Student: The target is a PRC-barrel domain-containing protein from Bacteroidota.

Target sequence: MKRSINSLLNYTIKGTDGEIGKVEEFYFDDQTSTIRYMVVKTGGWLSEKKVLISPEVIQKLDCESKILSVNLTQEKIKNSPDIETDKPVSEQQEELIRGYYSWPGYYGKGMYGHMGLGMWGYPLVEVRKTEKEMIQRKMEKHTNDKPYLRSTQEVTGYDIHATDGDIGEVEDFIIDDVSWKIHFLIVETGNWFSGKRVIISPRWIKDVKWQEQTVTINHSKEGVKNSPEYDSSQPISDSYERSLNDYYEK

Starting minibinder: GRRRPRTPRELLDLMLRDFRPTSPAEREIIAKMARRADRLYRKFGRDSFYRFASRIHRAARVRLARSRRR

A model of the two together, with the target as the first chain:
């Protein structure tokens, strides 16, 4: 199901043996547009410690009770690495967290595919990396000192620049609650489009200028204006999503 | 080290004090940030607002600096 990432804020994370905390924000990989972690603020039972939890461990999402059930114990959370959430998550921090939980590593996509094959019995396309290629990628990220994962709350409010001018600000993210991939950004337009919400695909992002808090896209204002109209009062239907994807693919 | 604003009004007052906009373009930047603060406050409430407030204040600072270089 496609849902607003902001709608999941303050959901209760429930472990196998008790409540862990509440969802405070999300971290995503800006290259793959995938939610990599929920930031969970524990309650008084763990002195308000903030922890990162992979969406991969979610067993159940219950919208009526606003509960995310996870396959983790309170003890596992208690002993997890501390994090600093007013900064992007570094690759070193992610490695510590994934090592602690024994979650498949980002660079170890082959581990993720070890159980077998994609839908058609073929290996997943992205799971084959040479050791040298993985080492080179890791060195390049380290030497650039570039932040690896970003908070969705940090990006909220960034300006969106089309090829020919501003179209508004990032307001929200639409995610798939199975793959945890970001499918769309919701943009709040100002006077340019009468305050309407428009939807853009992360694939249209040309560049993100972090110091200027600006997202540049490879589409014109007119191109975005003529896209299928978004009604923010309704869930995103499969037919609307198909219309949007068809519009921007061509 | 500033007192954290807890409401959109307090954030607006802080931004006006810190940035002192002087042109219509600068005032529009502050107005835009104030509207965003109102939306986030209404959506997430007082307990979450302080996190957005610092980010909105930073966004205003960056946009004003860019506007003033033109």
């Amino acid at each position: 199901m496609k849902r607003s990432i902001n709608s999941l804020l303050n959901y209760t994370i429930k472990g196998t043996d008790g409540e862990i905390g509440k969802v405070e924000e999300f971290y995503f990989d800006d290259q793959t547009s995938t939610i990599r972690y929920m930031v969970v603020k524990t309650g008084g039972w763990l002195s308000e410690k903030k922890v990162l939890i992979s969406p991969e461990v979610i067993q159940k999402l219950d919208c009526e009770s606003k509960i995310l059930s996870v396959n983790l114990t309170q003890e596992k959370i208690k002993n997890s690495p501390d994090i600093e959430t007013d900064k992007p998550v570094s690759e070193q921090q992610e490695e510590l967290i994934r090592g602690y939980y024994s979650w498949p590593g980002y660079y170890g996509k082959g581990m993720y595919g070890h159980m077998g094959l994609g839908m058609w019995g073929y290996p997943l396309v992205e799971v084959r990396k040479t050791e040298k290629e993985m080492i080179q990628r890791k060195m390049e990220k380290h030497t650039n000192d570039k932040p690896y994962l970003r908070s969705t709350q940090e990006v909220t409010g960034y300006d969106i620049h089309a090829t020919d001018g501003d179209i508004g600000e990032v307001e929200d993210f639409i995610i798939d609650d199975v793959s945890w991939k970001i499918h769309f950004l919701i943009v709040e337009t100002g006077n340019w489009f009468s305050g309407k919400r428009v939807i853009i695909s992360p694939r249209w992002i040309k560049d993100v200028k972090w110091q200027e808090q600006t997202v540049t896209i490879n589409h014109s204002k007119e191109g975005v204006k003529n896209s299928p109209e978004y009604d923010s009062s309704q869930p995103i239907s499969d037919s609307y999503e198909r219309s949007l994807n068809d519009y921007y693919e061509k | 080290g500033r007192r954290r604003p807890r409401t959109p009004r307090e954030l607006l007052d802080l931004m006006l004090r810190d940035f002192r906009p002087t042109s219509p373009a600068e005032r529009e930047i502050i107005a835009k940030m104030a509207r965003r603060a109102d939306r986030l406050y209404r959506k997430f409430g007082r307990d979450s607002f302080y996190r957005f407030a610092s980010r909105i204040h930073r966004a205003a600072r960056v946009r004003l600096a860019r506007s003033r270089r033109r």

Tutor: All structures and binding effects here are computed, not measured.

Student: What does Arg39→Asn + Tyr50→Trp + Arg63→Asp do to the binder?

Tutor: It is predicted to weaken binding. Helices 2 and 3 each lose an arginine, but neither this variant nor the starting design, our baseline, docks reliably enough to show why.

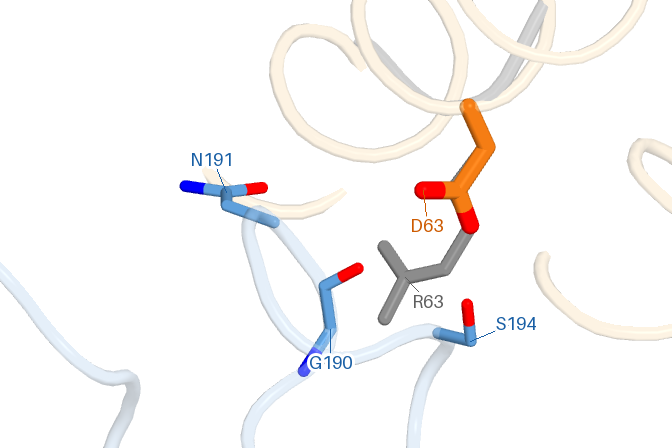
Arg63→Asp near target Gly190, Asn191 and Ser194, with the old binder overlaid on the new pose (old side chain gray, new orange, target blue). In every panel, a dashed line is a polar contact in that particular model; the description keeps to bonds found in a majority of the models.

Student: And Lys32→Leu + Arg63→Gln + Arg66→Tyr?

Tutor: The predicted effect is negative. Removing positive charge from both helices might matter, though the binder's placement stays uncertain.

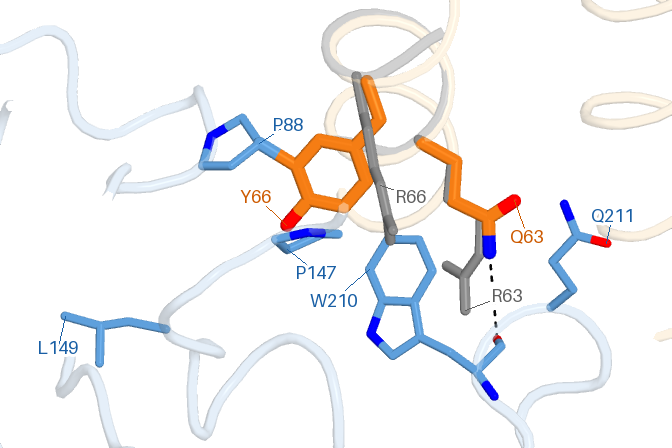
Arg66→Tyr and Arg63→Gln, overlaid near target Pro88, Trp210 and Gln211.

Student: What about Lys32→Thr + Arg39→Leu + Lys43→Leu, all in helix 2?

Tutor: That variant is less likely to bind, by the model. Three basic side chains become neutral, with no dependable contacts to compare.

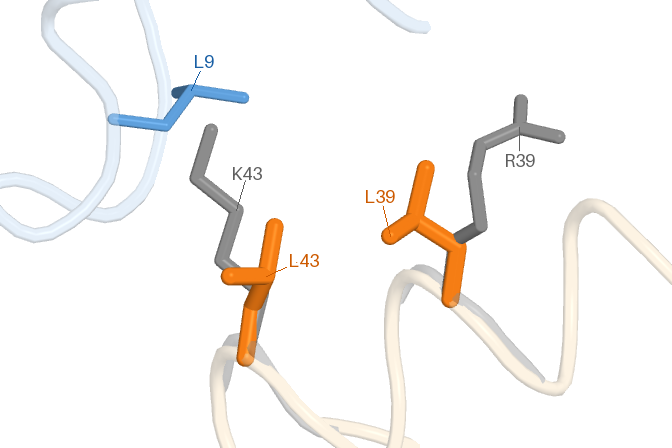
Lys43→Leu and Arg39→Leu, overlaid near target Leu9.

Student: Lys32→Ser + Ser48→Asp + Ala59→Leu?

Tutor: It is expected to reduce affinity. Helix 2 loses a lysine and helix 3 gains acid and bulk, but docking remains unresolved.

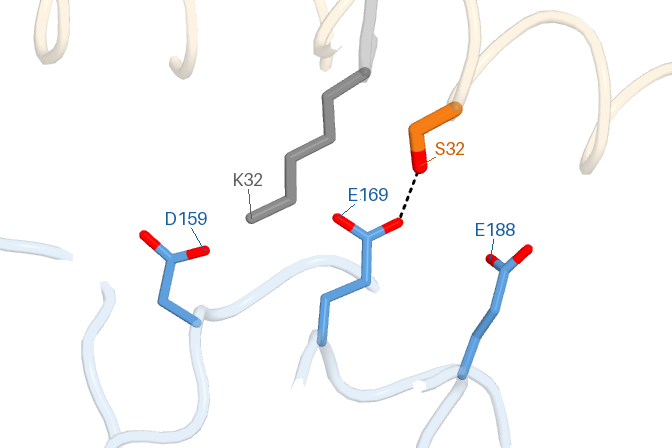
Lys32→Ser near target Asp159, Glu169 and Glu188.

Student: How does Arg36→Pro + Arg39→Trp + Phe52→Met fare?

Tutor: Binding is predicted to weaken. Proline may disturb helix 2, an inference from general chemistry, since there is no trustworthy pose.

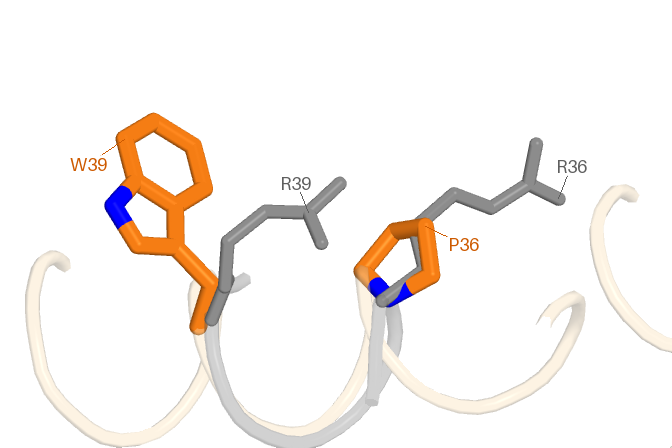
Arg36→Pro and Arg39→Trp, overlaid, with no target residue close enough to draw.

Student: And Phe52→Tyr alone?

Tutor: Predicted binding is essentially unchanged, so the baseline stays. The tyrosine adds a hydroxyl on helix 3 but only grazes target Gln153.

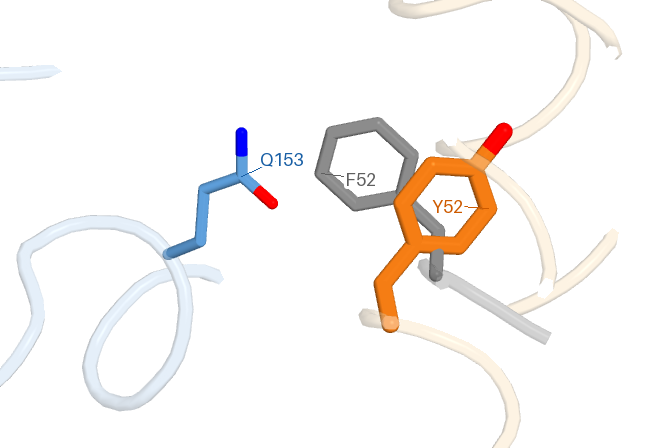
Phe52→Tyr beside target Gln153.

Student: Lys32→Met + Ala59→Val + Arg63→Tyr?

Tutor: The model makes this one less likely to bind. The helices become more hydrophobic and less positive, without settling on a site.

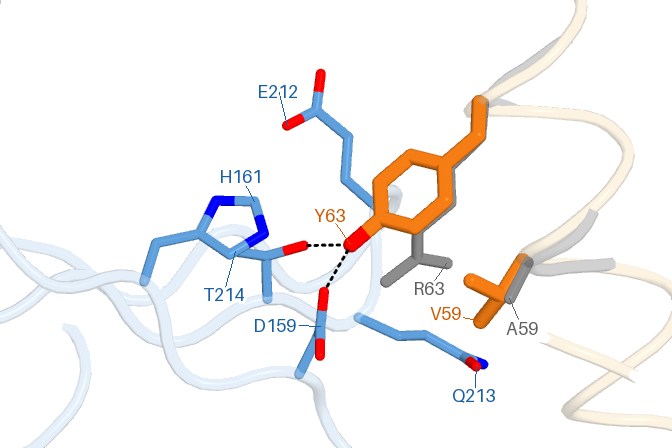
Arg63→Tyr and Ala59→Val, overlaid near target Asp159, Glu212 and Gln213.

Student: What of Arg39→Lys + Phe44→Tyr + Phe52→Leu?

Tutor: Its predicted effect is negative. Charge is preserved this time, and the uncertain docking offers no explanation.

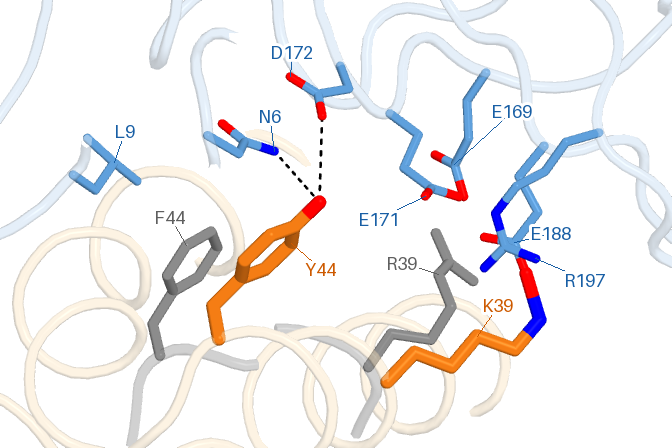
Phe44→Tyr and Arg39→Lys near target Asn6, Leu9 and Glu169.

Student: Met33→Tyr + Arg58→Asp + Val62→Ala?

Tutor: Expected affinity stays about level. The binder still lacks a convincing placement, and these edits are not kept.

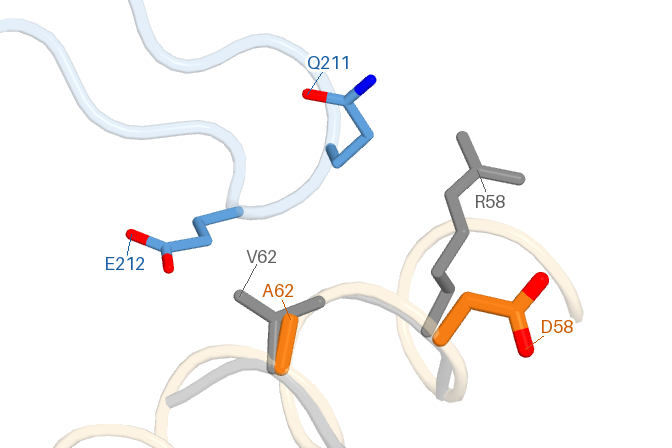
Val62→Ala and Arg58→Asp, overlaid near target Gln211 and Glu212.

Student: How about Thr7→Ser + Phe52→Tyr + Arg66→Lys?

Tutor: This is predicted to strengthen binding greatly, and it becomes the baseline. The binder now has a defined pose. Its Tyr52 rests against target Glu25, Ser151 and Glu154, and hydrogen-bonds to the first two, which a phenylalanine side chain cannot do. Further along helix 3, Lys66 forms a salt bridge with target Glu212, despite nearby target Lys209. Binder Ser7, in a loop, makes no lasting contact. Tyr52 looks important, but alone it left the prediction level, so the credit belongs to the combination.

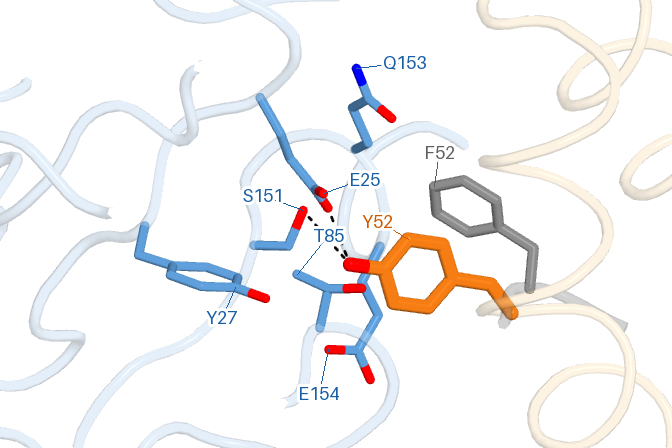
Phe52→Tyr, overlaid near target Glu25, Tyr27, Ser151 and Glu154.

Student: What does Arg36→Lys do on that baseline?

Tutor: It is expected to reduce affinity, so it is dropped. On helix 2, lysine keeps arginine's hydrogen bond to the target's Gly157 backbone and its salt bridge with Asp159. It adds a bridge to target Glu169 but lets go of Tyr158 and Gln213. Elsewhere, binder Leu40 and Lys43 gain packing against target Thr156, while binder Tyr52 loses its hydrogen bonds to target Glu25 and Ser151. Those losses may outweigh the gains.

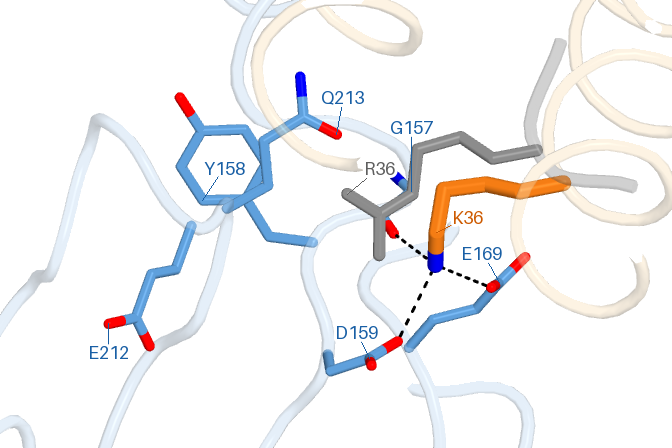
Arg36→Lys near target Gly157, Asp159 and Glu169.

Student: Arg3→Pro + Ser48→Ala + Arg58→Glu?

Tutor: The predicted effect is positive, and all three carry forward. The contacts don't explain it. On helix 3, binder positions 48 and 58 give up hydrogen bonds to target Gln153 and Gln211, respectively, and now merely brush them. Binder Arg51 also loses packing against target Thr85, while loop position 3 has no stable contact either way.

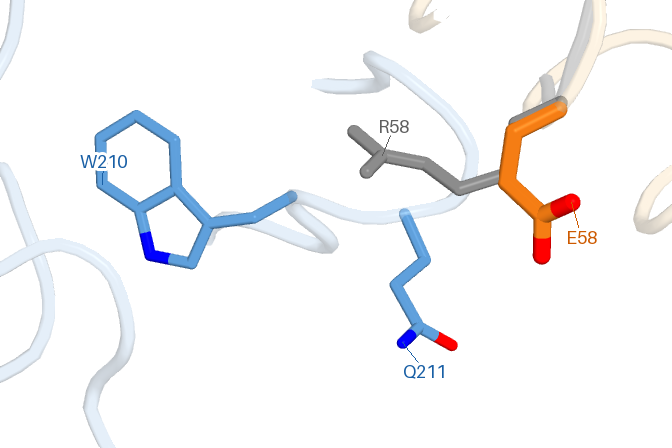
Arg58→Glu beside target Trp210 and Gln211.

Student: And Ile30→Val + Val62→Ala + Lys66→Arg?

Tutor: The model sees little difference, so the baseline stands. Binder position 30 stays off the interface, and either basic residue at 66 pairs with target Glu212. The smaller Ala62 loses most of valine's packing against that glutamate, while binder Tyr50 gains contact with target Asp86.

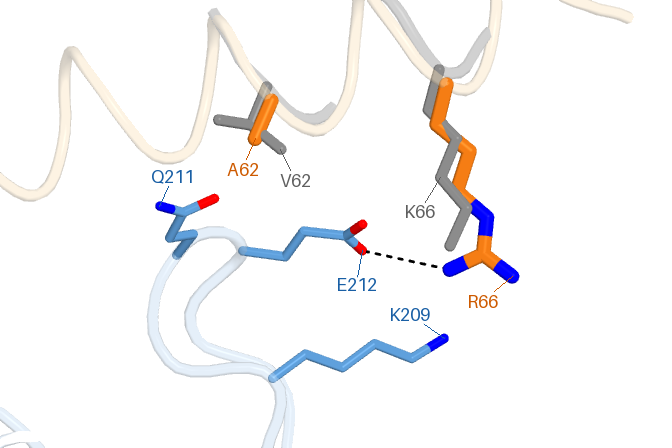
Lys66→Arg and Val62→Ala near target Lys209, Gln211 and Glu212.

Student: What happens with Phe44→Tyr + Asp47→Asn + Tyr52→Lys?

Tutor: Binding is predicted to weaken sharply. Binder Lys52 forms a salt bridge with target Glu25, but tyrosine's ring and its hydrogen bonds to target Glu25 and Ser151 are gone. Neutralizing binder Asp47 removes its bridge to target Lys41. Binder Tyr44 keeps most of phenylalanine's packing and adds hydrogen bonds to target Asn6 and Thr156. Losing Tyr52 is a plausible cause, though this variant doesn't isolate it.

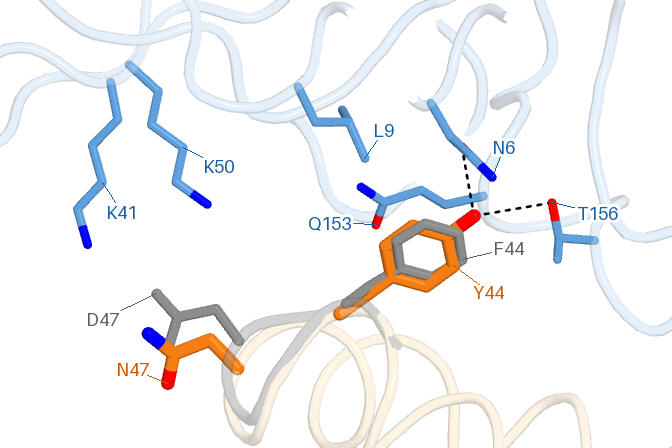
Phe44→Tyr and Asp47→Asn near target Asn6, Lys41 and Thr156.

Student: What about Arg36→Lys on the current baseline?

Tutor: This time it is expected to enhance affinity, and it is kept. Lysine again trades contacts with target Tyr158 and Gln213 for a bridge to Glu169, while holding Asp159 and the Gly157 backbone. Now, however, binder Tyr52 keeps its hydrogen bonds, and binder Arg4 and Tyr50 gain contacts with target Asp86. The edit's value seems to depend on how the rest of the interface adjusts.

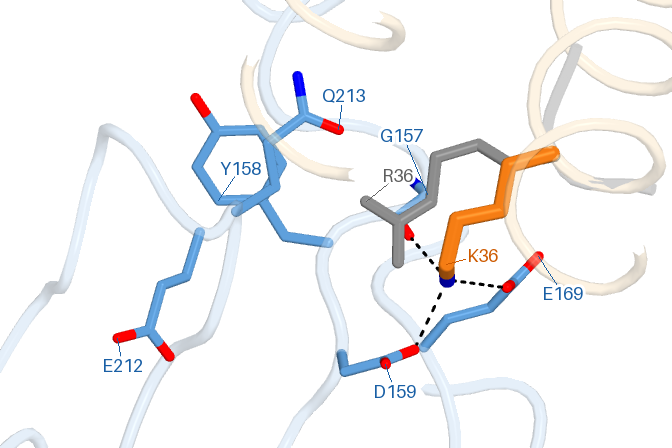
Arg36→Lys with target Tyr158, Asp159, Glu169 and Gln213.

Student: Arg4→Glu + Leu40→Tyr + Ala59→Pro?

Tutor: That variant is far less likely to bind, by the model, and no longer docks reliably. Binder Arg4 pairs with target Asp86 in the baseline, so glutamate could be repelled. Binder Ala59 lies against target Glu212 and Gln213, where proline could distort helix 3. Binder Leu40 only skims target Gln153. Any of the three edits could contribute.

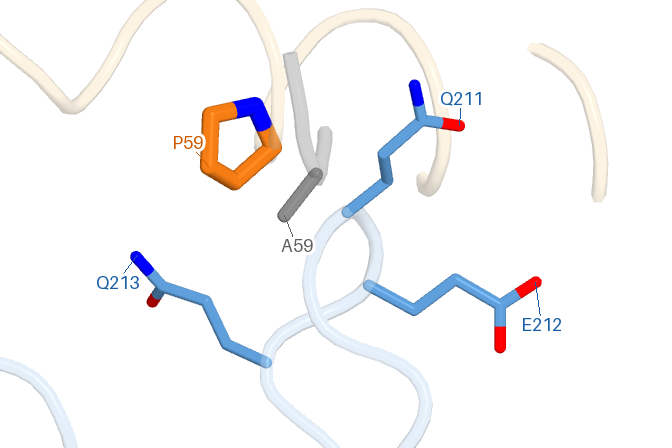
Ala59→Pro beside target Gln211, Glu212 and Gln213.

Student: And Arg63→Tyr by itself?

Tutor: The predicted effect is negative. On helix 3, arginine forms a salt bridge with target Asp159 and hydrogen-bonds to target Thr214 and the backbones of Glu212 and Gln213. Tyrosine retains the Glu212 and Thr214 bonds but loses the others, and binder Lys32 loses its bridge to target Asp166. This suggests that the site prefers a long, positive side chain able to donate several hydrogen bonds.

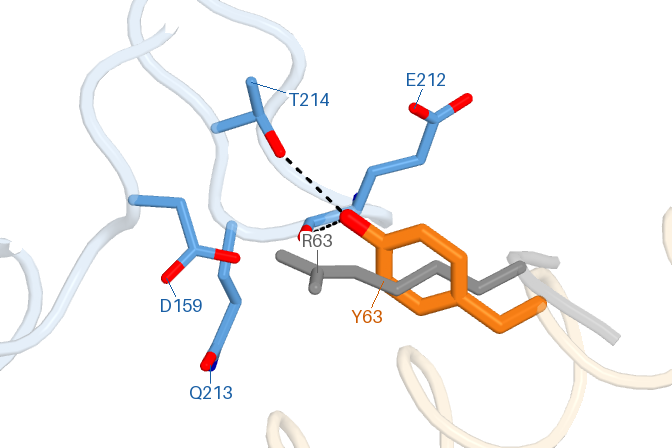
Arg63→Tyr near target Asp159, Glu212, Gln213 and Thr214.

Student: How does Phe44→Ser + Tyr50→Arg + Val62→Glu fare?

Tutor: It is expected to reduce affinity greatly. Binder Phe44 covers target Asn6, Leu9, Gln153 and Thr156, whereas the small serine hardly reaches Gln153. Binder Arg50 loses most of tyrosine's contact with target Asp86, forming no salt bridge. Binder Glu62 packs against target Gln211 and Glu212, putting an acid beside an acid. Lost aromatic packing and repulsion may both contribute.

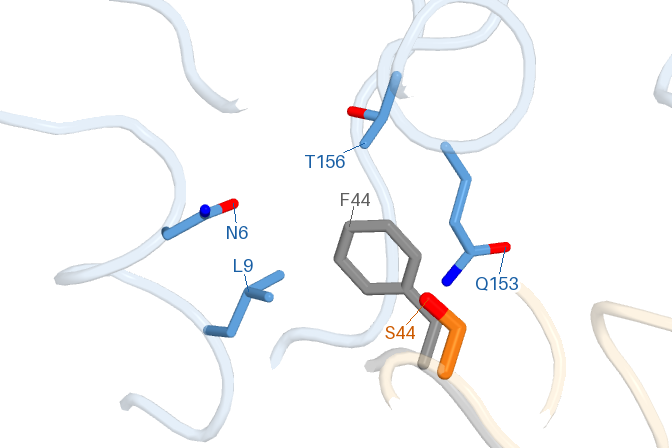
Phe44→Ser near target Asn6, Leu9, Gln153 and Thr156.

Student: Which design comes out best overall?

Tutor: The one carrying Arg3→Pro + Thr7→Ser + Arg36→Lys + Ser48→Ala + Phe52→Tyr + Arg58→Glu + Arg66→Lys. By the model, it is far more likely to bind than the start, and its interface is predicted with confidence.

Final sequence: GRPRPRSPRELLDLMLRDFRPTSPAEREIIAKMARKADRLYRKFGRDAFYRYASRIHEAARVRLAKSRRR

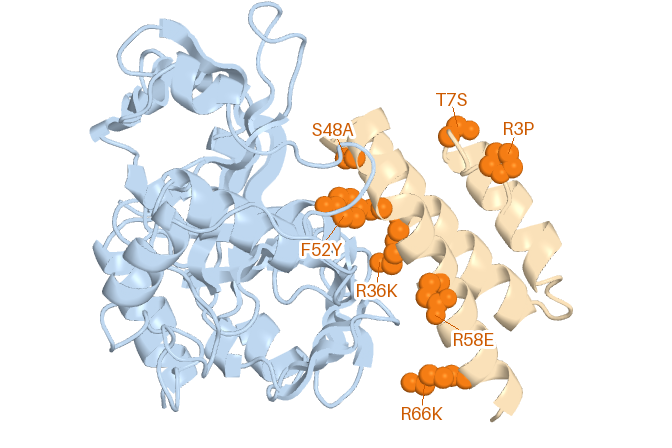
The final complex, with the target pale blue, the binder pale orange and side chains that differ from the start as orange spheres.

Student: So what does this target want from a binder?

Tutor: The predictions favor basic side chains facing the target's acids. On binder helix 2, Lys32, Lys36 and Arg39 meet the target patch of Asp159, Asp166 and Glu169. On helix 3, Arg51 pairs with target Glu24 and Glu25, Arg55 with target Glu154, Arg63 with target Asp159, and Lys66 with target Glu212. The binder's loop residue Arg4 holds target Asp86. Placement appears to matter more than total charge, since binder Arg3 and Arg58 are both replaced in an improved variant.

They also favor a hydrogen-bonding aromatic at binder position 52, where tyrosine engages target Glu25, Tyr27 and Ser151, along with an aromatic ring at 44 and a small, helix-friendly residue at 59.

They argue against swapping binder Arg63 for tyrosine. More tentatively, because those edits come in groups, they disfavor proline in the contacting helices, acids at 4 or 62, and removing the rings at 44, 50 or 52.